Student: A methionine lies on one of this target's helices, amid lysines and arginines. What is the protein, and what binder do we start with?

Tutor: It is a sensor of an ECF-type sigma factor from a Saprospiraceae bacterium, possibly just one domain, paired with a helical minibinder. All the structures and binding outcomes here are computed predictions, not measurements.

Student: Here is the target: MNTLNFNAKTILLFFMLFTSFFASAQNGDRKAQMKDKLKAQKVAFITTELELTEAESQKFWPVFNSYRDEIDELRATVDRKPNKDMTDKEAEDMMYAMLDAKSKEIDIQKKYIQKLKSAIPPRKIAQLFRLEKDFKEKVISNMKERRMGRKGGM

And the starting binder: SEEEEDIVDRLMSLQVVVEAFLPDDISKRTIRILIELVKDVKSDAEDLGMDVDEISDALEEAEDALAS

Modelled complex:
Amino acid sequence: MNTLNFNAKTILLFFMLFTSFFASAQNGDRKAQMKDKLKAQKVAFITTELELTEAESQKFWPVFNSYRDEIDELRATVDRKPNKDMTDKEAEDMMYAMLDAKSKEIDIQKKYIQKLKSAIPPRKIAQLFRLEKDFKEKVISNMKERRMGRKGGM
Amino acid sequence: SEEEEDIVDRLMSLQVVVEAFLPDDISKRTIRILIELVKDVKSDAEDLGMDVDEISDALEEAEDALAS
């Protein structure tokens, strides 16, 4: 038993965290730097795609970052992985906690749409949630292009 | 060596990306692309003589999960 969702990304991540190539205590600063780089790439992508002016950016980013913080905090309350030793009661509690978290995510989204209206026009807010998905696809595409460049550089 | 450090950096970059995307739904297409990227790193690591047993085990589990 290994997953709240039994899928390839969870299994791959689990094994990569325990590989001998990742001495996590030794490489914490490098991993943190890579996380910061990914975050900076997301900031640049969203700023460009929404055509944020400097004034809009200064108002937008504190609000959007607060939104992300609330979402991440909420997800941490239900980021429990099932296991074989879980009782029926614990499994039931986890299932309802996950559903409750989804409901709360919607409420947080509605709250932050209202807050974002003071920073950027609604047409840009409407694009924002799609842009988070688009960023993920762009990151994957760029990683594929780096693979092709390695072969081509040979 | 610089080549071995590159292998570690590539694996760590993939880990960072998976962790960033893990909370959300990710398509099977995206997962397959990630698996292909790990296979590329494994192949390069094998060419350098690095022990890839853990990478191979992770790929086998991931492919089994996709097939189910």

That methionine is the target's Met143. We compare each step with the best design so far, the incumbent. What happens with L14F and F21Y together?

Tutor: In the binder's first helix, Leu14 rests on the target's Met143, and Phe21 on its Lys136, Val139 and Ile140. The modelled interaction gets weaker. The new phenylalanine still meets Met143, but the tyrosine keeps only Lys136. Its hydroxyl may suit that greasy patch poorly, though either edit could be responsible.

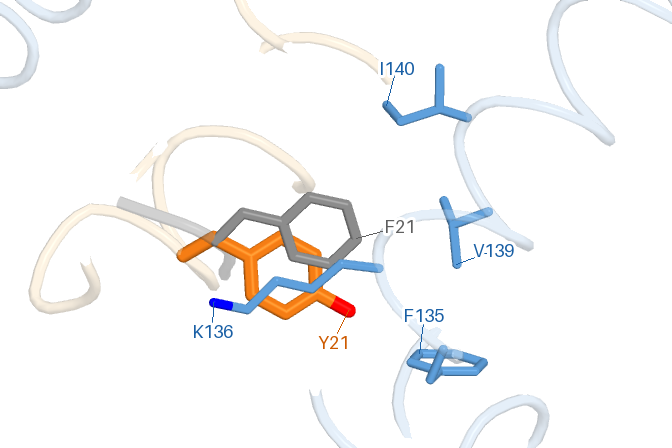
F21Y near the target's Lys136, Val139 and Ile140, with the old side chain gray, the new one orange and target residues blue. In every panel, a dashed line is a polar contact in that particular model; only those that persist from model to model count as bonds in the text.

Student: What about V8T with S13A?

Tutor: Both sit in the first helix. Val8 grazes the target's Phe21, Phe22 and Arg30, and Ser13 its Met34 and Met143. The pair strengthens the modelled interaction, so this becomes the incumbent. Thr8 settles against the target's Phe22, while Ala13 remains a light contact. That packing may help, as may alanine's preference for helices, but their effects cannot be separated.

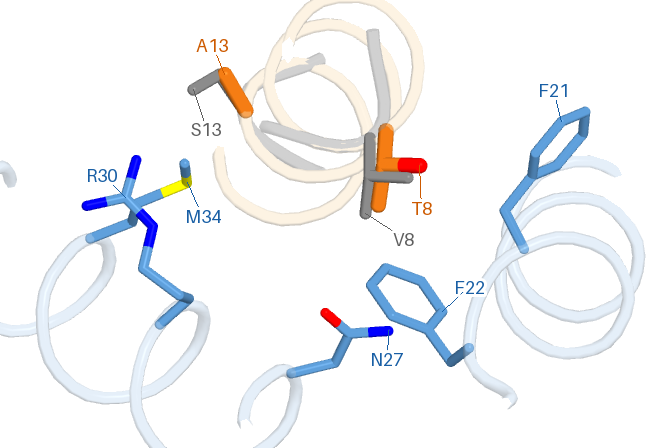
V8T and S13A beside the target's Phe22, Arg30 and Met34.

Student: And M12I?

Tutor: Met12 lies against the target's Phe22, Asn27, Arg30, Lys31 and Met34. The modelled interaction holds steady, and the incumbent stays. Isoleucine reaches the same residues, so either hydrophobic side chain seems adequate. Elsewhere, the binder's Pro23 backbone gains a hydrogen bond to the target's Arg75, and Thr8 loses its packing.

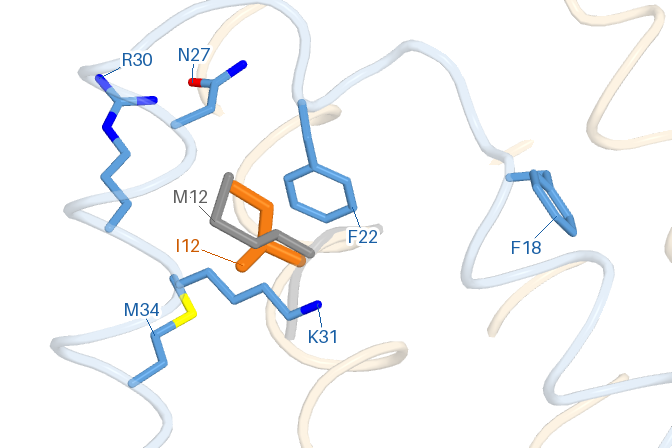
M12I among the target's Phe22, Arg30, Lys31 and Met34.

Student: How do L14K and D25L fare?

Tutor: Leu14 covers the target's Met143, and Asp25, in the loop after the first helix, only brushes its Lys136. Together the edits make the modelled interaction much weaker. No reliable pose emerges, so the new contacts are unknown. Putting a charge against methionine is a plausible cause, but the loop edit may contribute.

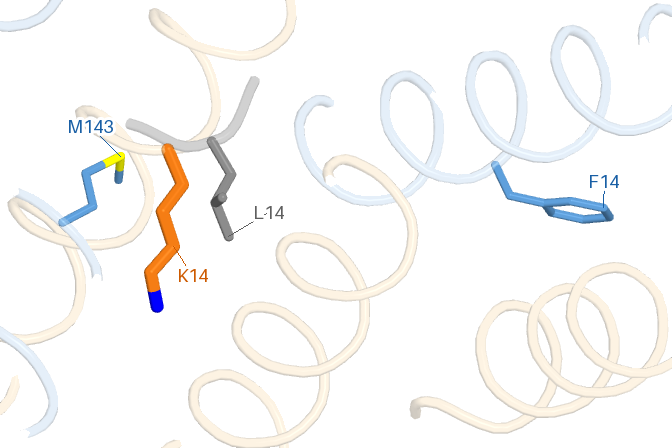
L14K with the target's Phe14 and Met143.

Student: What does D24N do?

Tutor: In that same loop, Asp24 forms salt bridges with the target's Arg68, Arg75 and Lys136. The modelled interaction weakens. Asn24 hydrogen-bonds to the arginines, but the salt bridges and the Lys136 contact are gone. Since the shape barely changes, this positive cluster probably favors a negative charge.

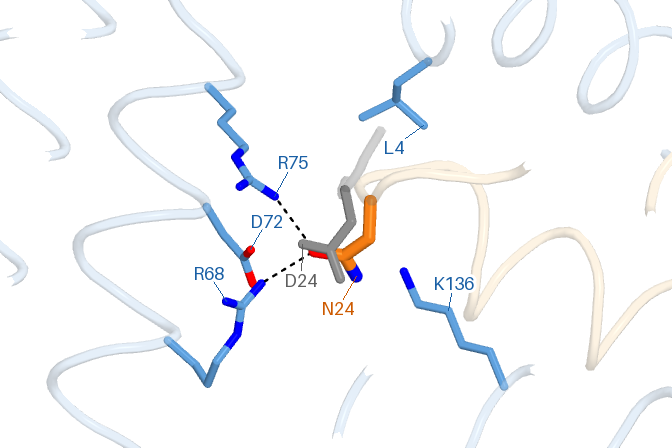
D24N near the target's Arg68, Arg75 and Lys136.

Student: And L22N?

Tutor: Leu22 ends the first helix and touches the target's Ile11. Here the modelled interaction gets far weaker. Asn22 lies against the target's Arg75 instead. Some contacts appear elsewhere, but the binder's Val17 and Phe21 leave the target's Val139, and Asp24 loses Arg68. Leucine may hold this corner in shape in a way a small polar residue cannot.

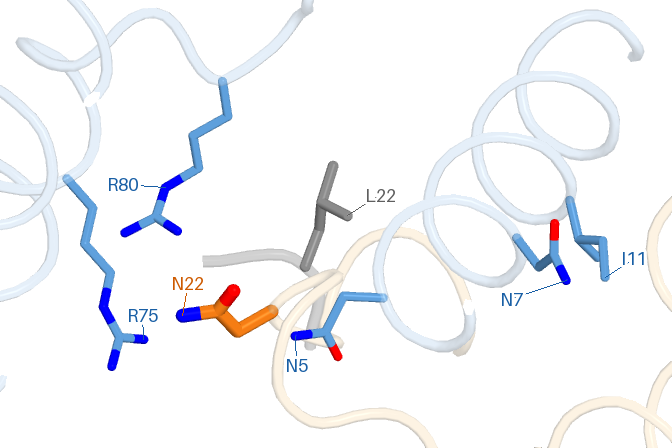
L22N with the target's Ile11, Arg75 and Arg80.

Student: What comes of V18F plus D24W?

Tutor: Val18, in the first helix, contacts the target's Phe14, while Asp24 bridges to the positive cluster. The result is a much weaker modelled interaction. The new phenylalanine only skims the target's Phe15, and Trp24 leans on its Arg75 and Glu105 without salt bridges. Losing the charge fits the D24N result, though the added bulk at either position could also matter.

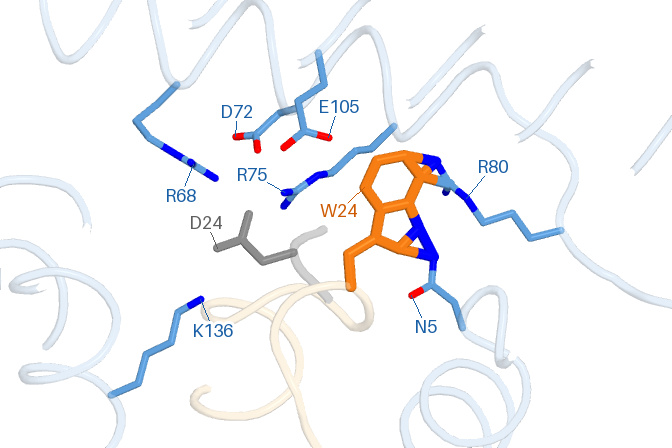
D24W near the target's Arg68, Arg75, Glu105 and Lys136.

Student: What about A58L?

Tutor: Ala58, in the third helix, has no lasting contact with the target. The modelled interaction gets stronger, and this is the new incumbent. Leu58 makes no steady contact either, but the pose shifts. The binder's Val17 gains the target's Ile140, and the binder's Phe21 gains Leu38 and Phe135, while Thr8, Asp9 and Leu11 lose some packing. Perhaps leucine changes how the binder's helices fit together, acting on the interface indirectly.

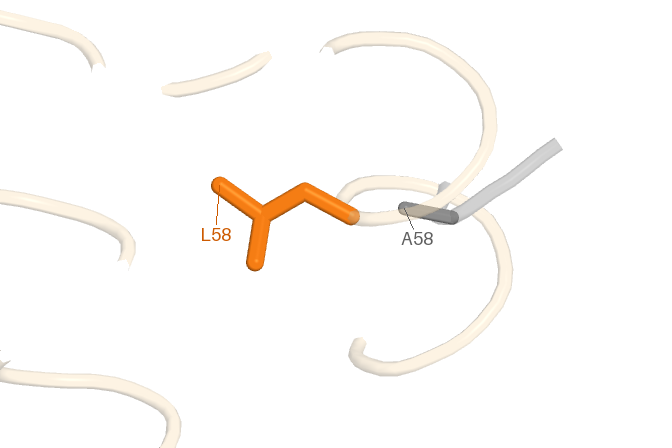
A58L with the old binder laid onto the new pose and no target residue close enough to draw.

Student: How about E36D?

Tutor: Glu36, in the second helix, forms a salt bridge with the target's Lys144. The modelled interaction is essentially unchanged, so we keep the incumbent. The shorter Asp36 has no steady partner, which suggests that this bridge contributes little.

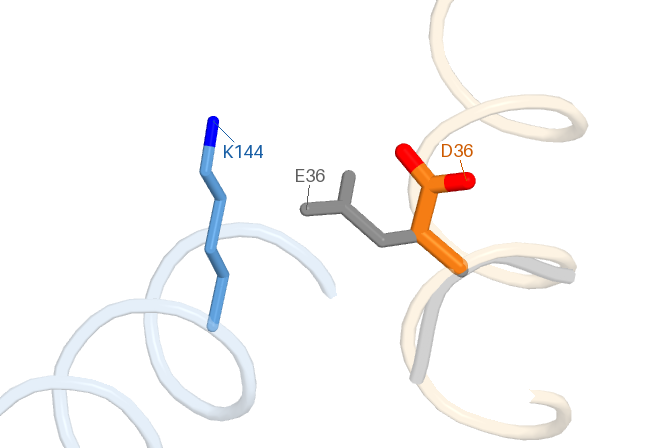
E36D beside the target's Lys144.

Student: And T30R?

Tutor: Thr30, early in the second helix, sits against the target's Glu137 and Ile140. The edit weakens the modelled interaction sharply. The new arginine forms a salt bridge with Glu137 and still touches Ile140, but the pose moves. The binder's Val17 loses Ile140, its Phe21 loses Leu38, and Asp25 loses a backbone hydrogen bond to Lys136. Arginine may be too large here, disturbing more than its bridge repays.

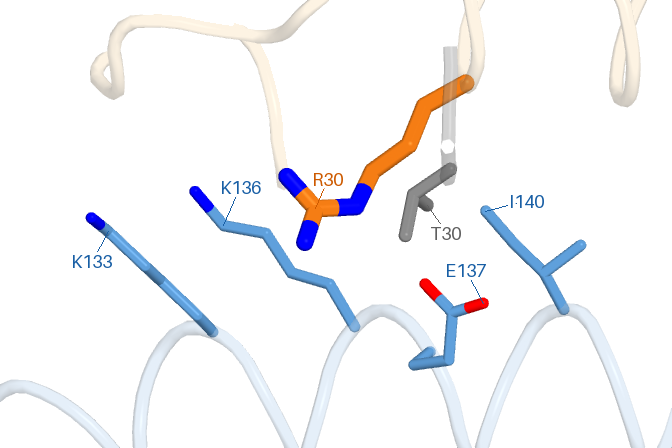
T30R near the target's Lys136, Glu137 and Ile140.

Student: What happens with R29D?

Tutor: Arg29, next door, has no stable target contact in the incumbent. Reversing its charge leaves the modelled interaction about level. Asp29 finds no partner either, so this position probably lies outside the working interface.

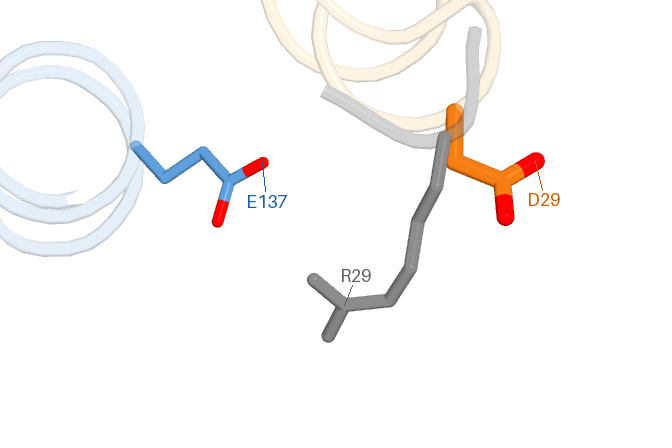
R29D with the target's Glu137.

Student: And D6G?

Tutor: Asp6, near the start of the first helix, pairs with the target's Arg150 in a salt bridge. The modelled interaction becomes far weaker, and the variant has no trustworthy pose. Glycine removes the charge and also tends to loosen helices, so either effect could explain it.

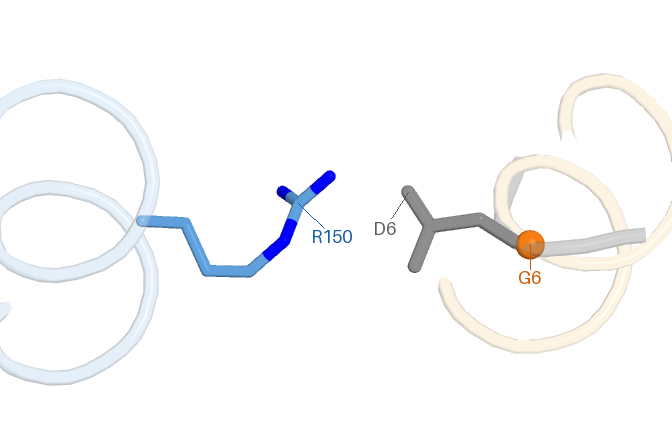
D6G near the target's Arg150, with the variant laid onto the earlier design's pose.

Student: What if M12I and E36D come together?

Tutor: Met12 now touches the target's Arg30, Lys31 and Met34, and Glu36 bridges to its Lys144. There is no real change in the modelled interaction. Ile12 keeps those neighbors and Asp36 gives up the bridge, echoing their separate results.

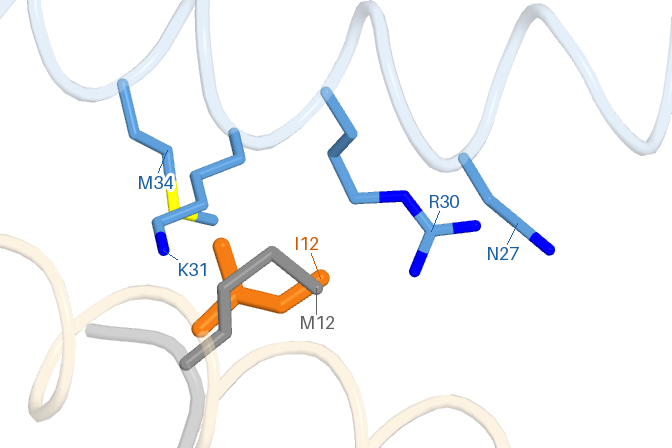
M12I beside the target's Arg30, Lys31 and Met34.

Student: How does R29Y fare?

Tutor: Arg29 again starts without a steady target contact. With tyrosine, the modelled interaction stays much the same. The ring finds nothing lasting to rest on, further suggesting that the target is indifferent to this position.

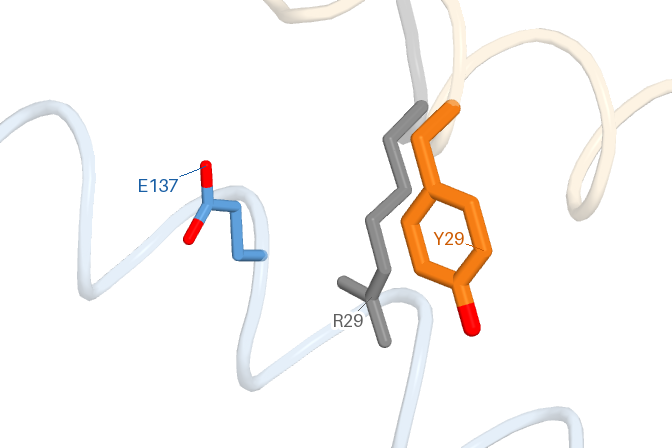
R29Y with the target's Glu137.

Student: And M12I with T30S?

Tutor: Met12 meets the target's Arg30, Lys31 and Met34, and Thr30 its Glu137 and Ile140. The modelled interaction neither strengthens nor weakens appreciably. Ile12 preserves its contacts, and Ser30 hydrogen-bonds to Glu137 while staying on Ile140. The binder's Leu34 gains Ile140 as Val17 loses it. A small hydroxyl side chain seems to fit where arginine does not.

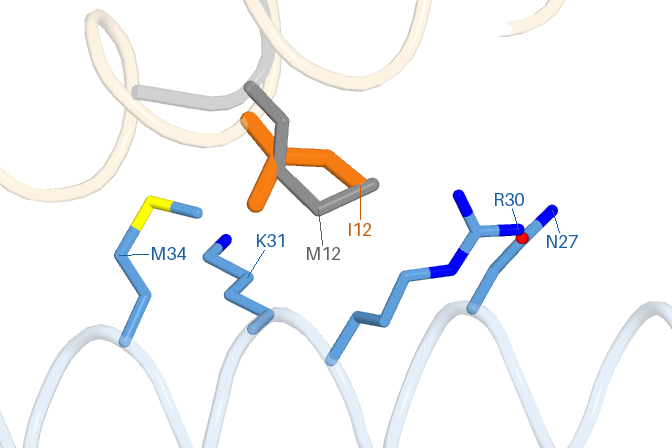
M12I among the target's Asn27, Arg30, Lys31 and Met34.

Student: What does L14R do?

Tutor: Leu14 lies on the target's Met143. This edit alone makes the modelled interaction much weaker, with no dependable pose. As with the lysine variant, the likely trouble is a positive charge at a hydrophobic contact, on a target surface already rich in positive residues.

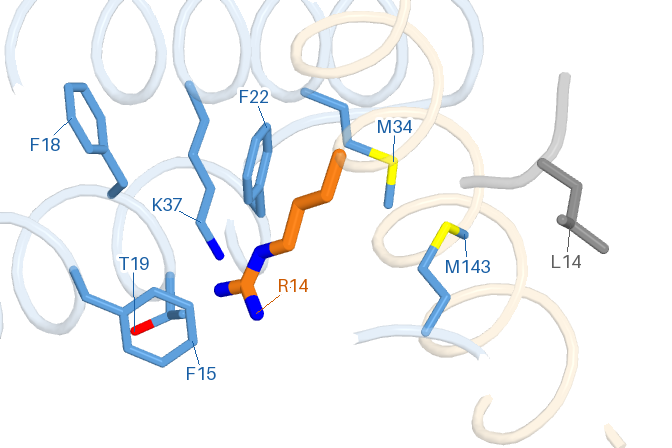
L14R near the target's Met34, Lys37 and Met143, with the variant laid onto the earlier design's pose.

Student: What about E5D with T30S?

Tutor: Glu5, in the first helix, has no regular target partner, while Thr30 touches the target's Glu137 and Ile140. The modelled interaction remains comparable to the incumbent's. Asp5 stays unengaged, and Ser30 again hydrogen-bonds to Glu137, as does the binder's Ser27. Those bonds bring no evident net gain, perhaps because exposed polar groups are already well served by water.

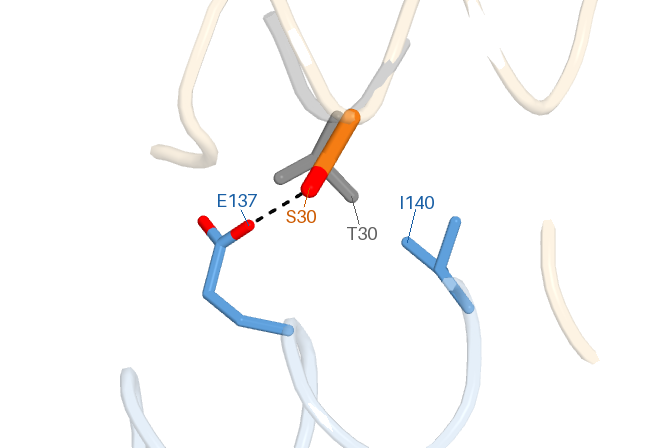
T30S beside the target's Glu137 and Ile140.

Student: And E5D with I26L?

Tutor: Glu5 makes no steady contact, and the loop's Ile26 lightly touches the target's Lys136 and Ile140. Little changes in the modelled interaction. Asp5 remains free and Leu26 packs against Lys136, while the binder's Asp25 loses its backbone hydrogen bond there. The gain and loss may cancel.

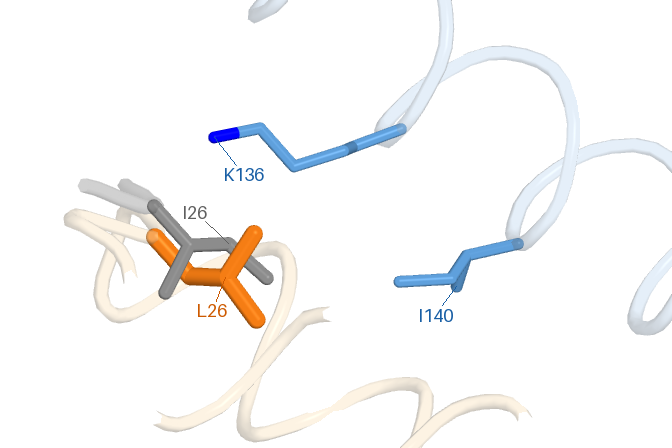
I26L near the target's Lys136 and Ile140.

Student: How do V17L and F21V fare?

Tutor: Val17 contacts the target's Ile140 and Met143, and the binder's Phe21 nestles among the target's Leu38, Phe135, Lys136, Val139 and Ile140. The modelled interaction comes out far weaker. Leu17 adds Val139, but Val21 retains only Lys136, and the binder's Asp24 loses its bridge to Arg68. Valine probably cannot fill the space the ring leaves, although the larger Leu17 may share the blame.

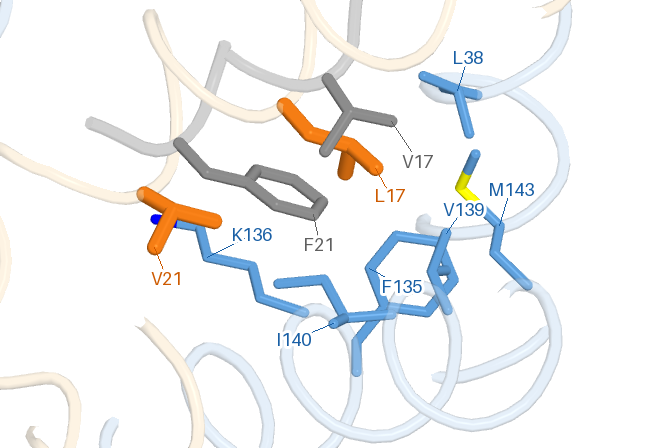
V17L and F21V near the target's Leu38, Phe135, Val139, Ile140 and Met143.

Student: Which design is best overall?

Tutor: The one carrying V8T, S13A and A58L. Its modelled interaction is much stronger than the starting binder's, and its interface is predicted with confidence.

Its sequence is: SEEEEDITDRLMALQVVVEAFLPDDISKRTIRILIELVKDVKSDAEDLGMDVDEISDLLEEAEDALAS

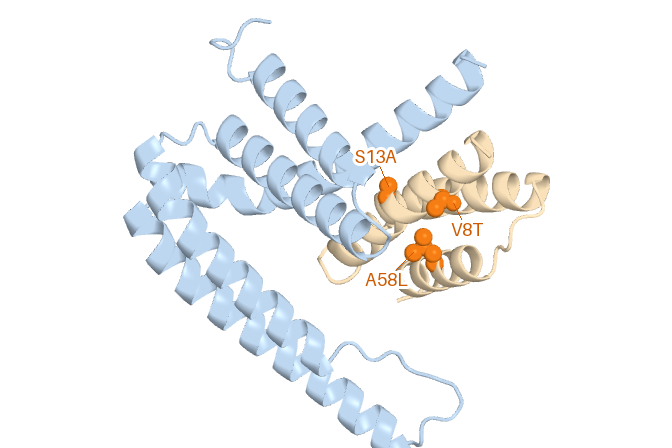
The final complex, with the target pale blue, the binder pale orange and side chains that differ from the start as orange spheres.

Student: So what does this target want from a binder?

Tutor: The predictions favor a hydrophobic center edged with acidic residues. On the binder, that means leucine at 14 over the target's Met143, valine at 17 beside Ile140, and phenylalanine at 21 against Leu38, Phe135 and Val139, although positions 17 and 21 change only in paired edits. Leucine at 22 appears to support this arrangement, and leucine at 58 seems to help from a distance.

At the edges, they favor Asp24 facing the target's Arg68, Arg75 and Lys136, and Asp6 facing its Arg150. Binder position 30 suits a small residue such as threonine or serine, and 12 accepts methionine or isoleucine. Positions 5, 26, 29 and 36 tolerate the changes tried.

The predictions argue against a positive charge at 14, a polar residue at 22, losing the acid at 24, glycine at 6 and arginine at 30. They also caution against giving up hydrophobic packing for a new salt bridge.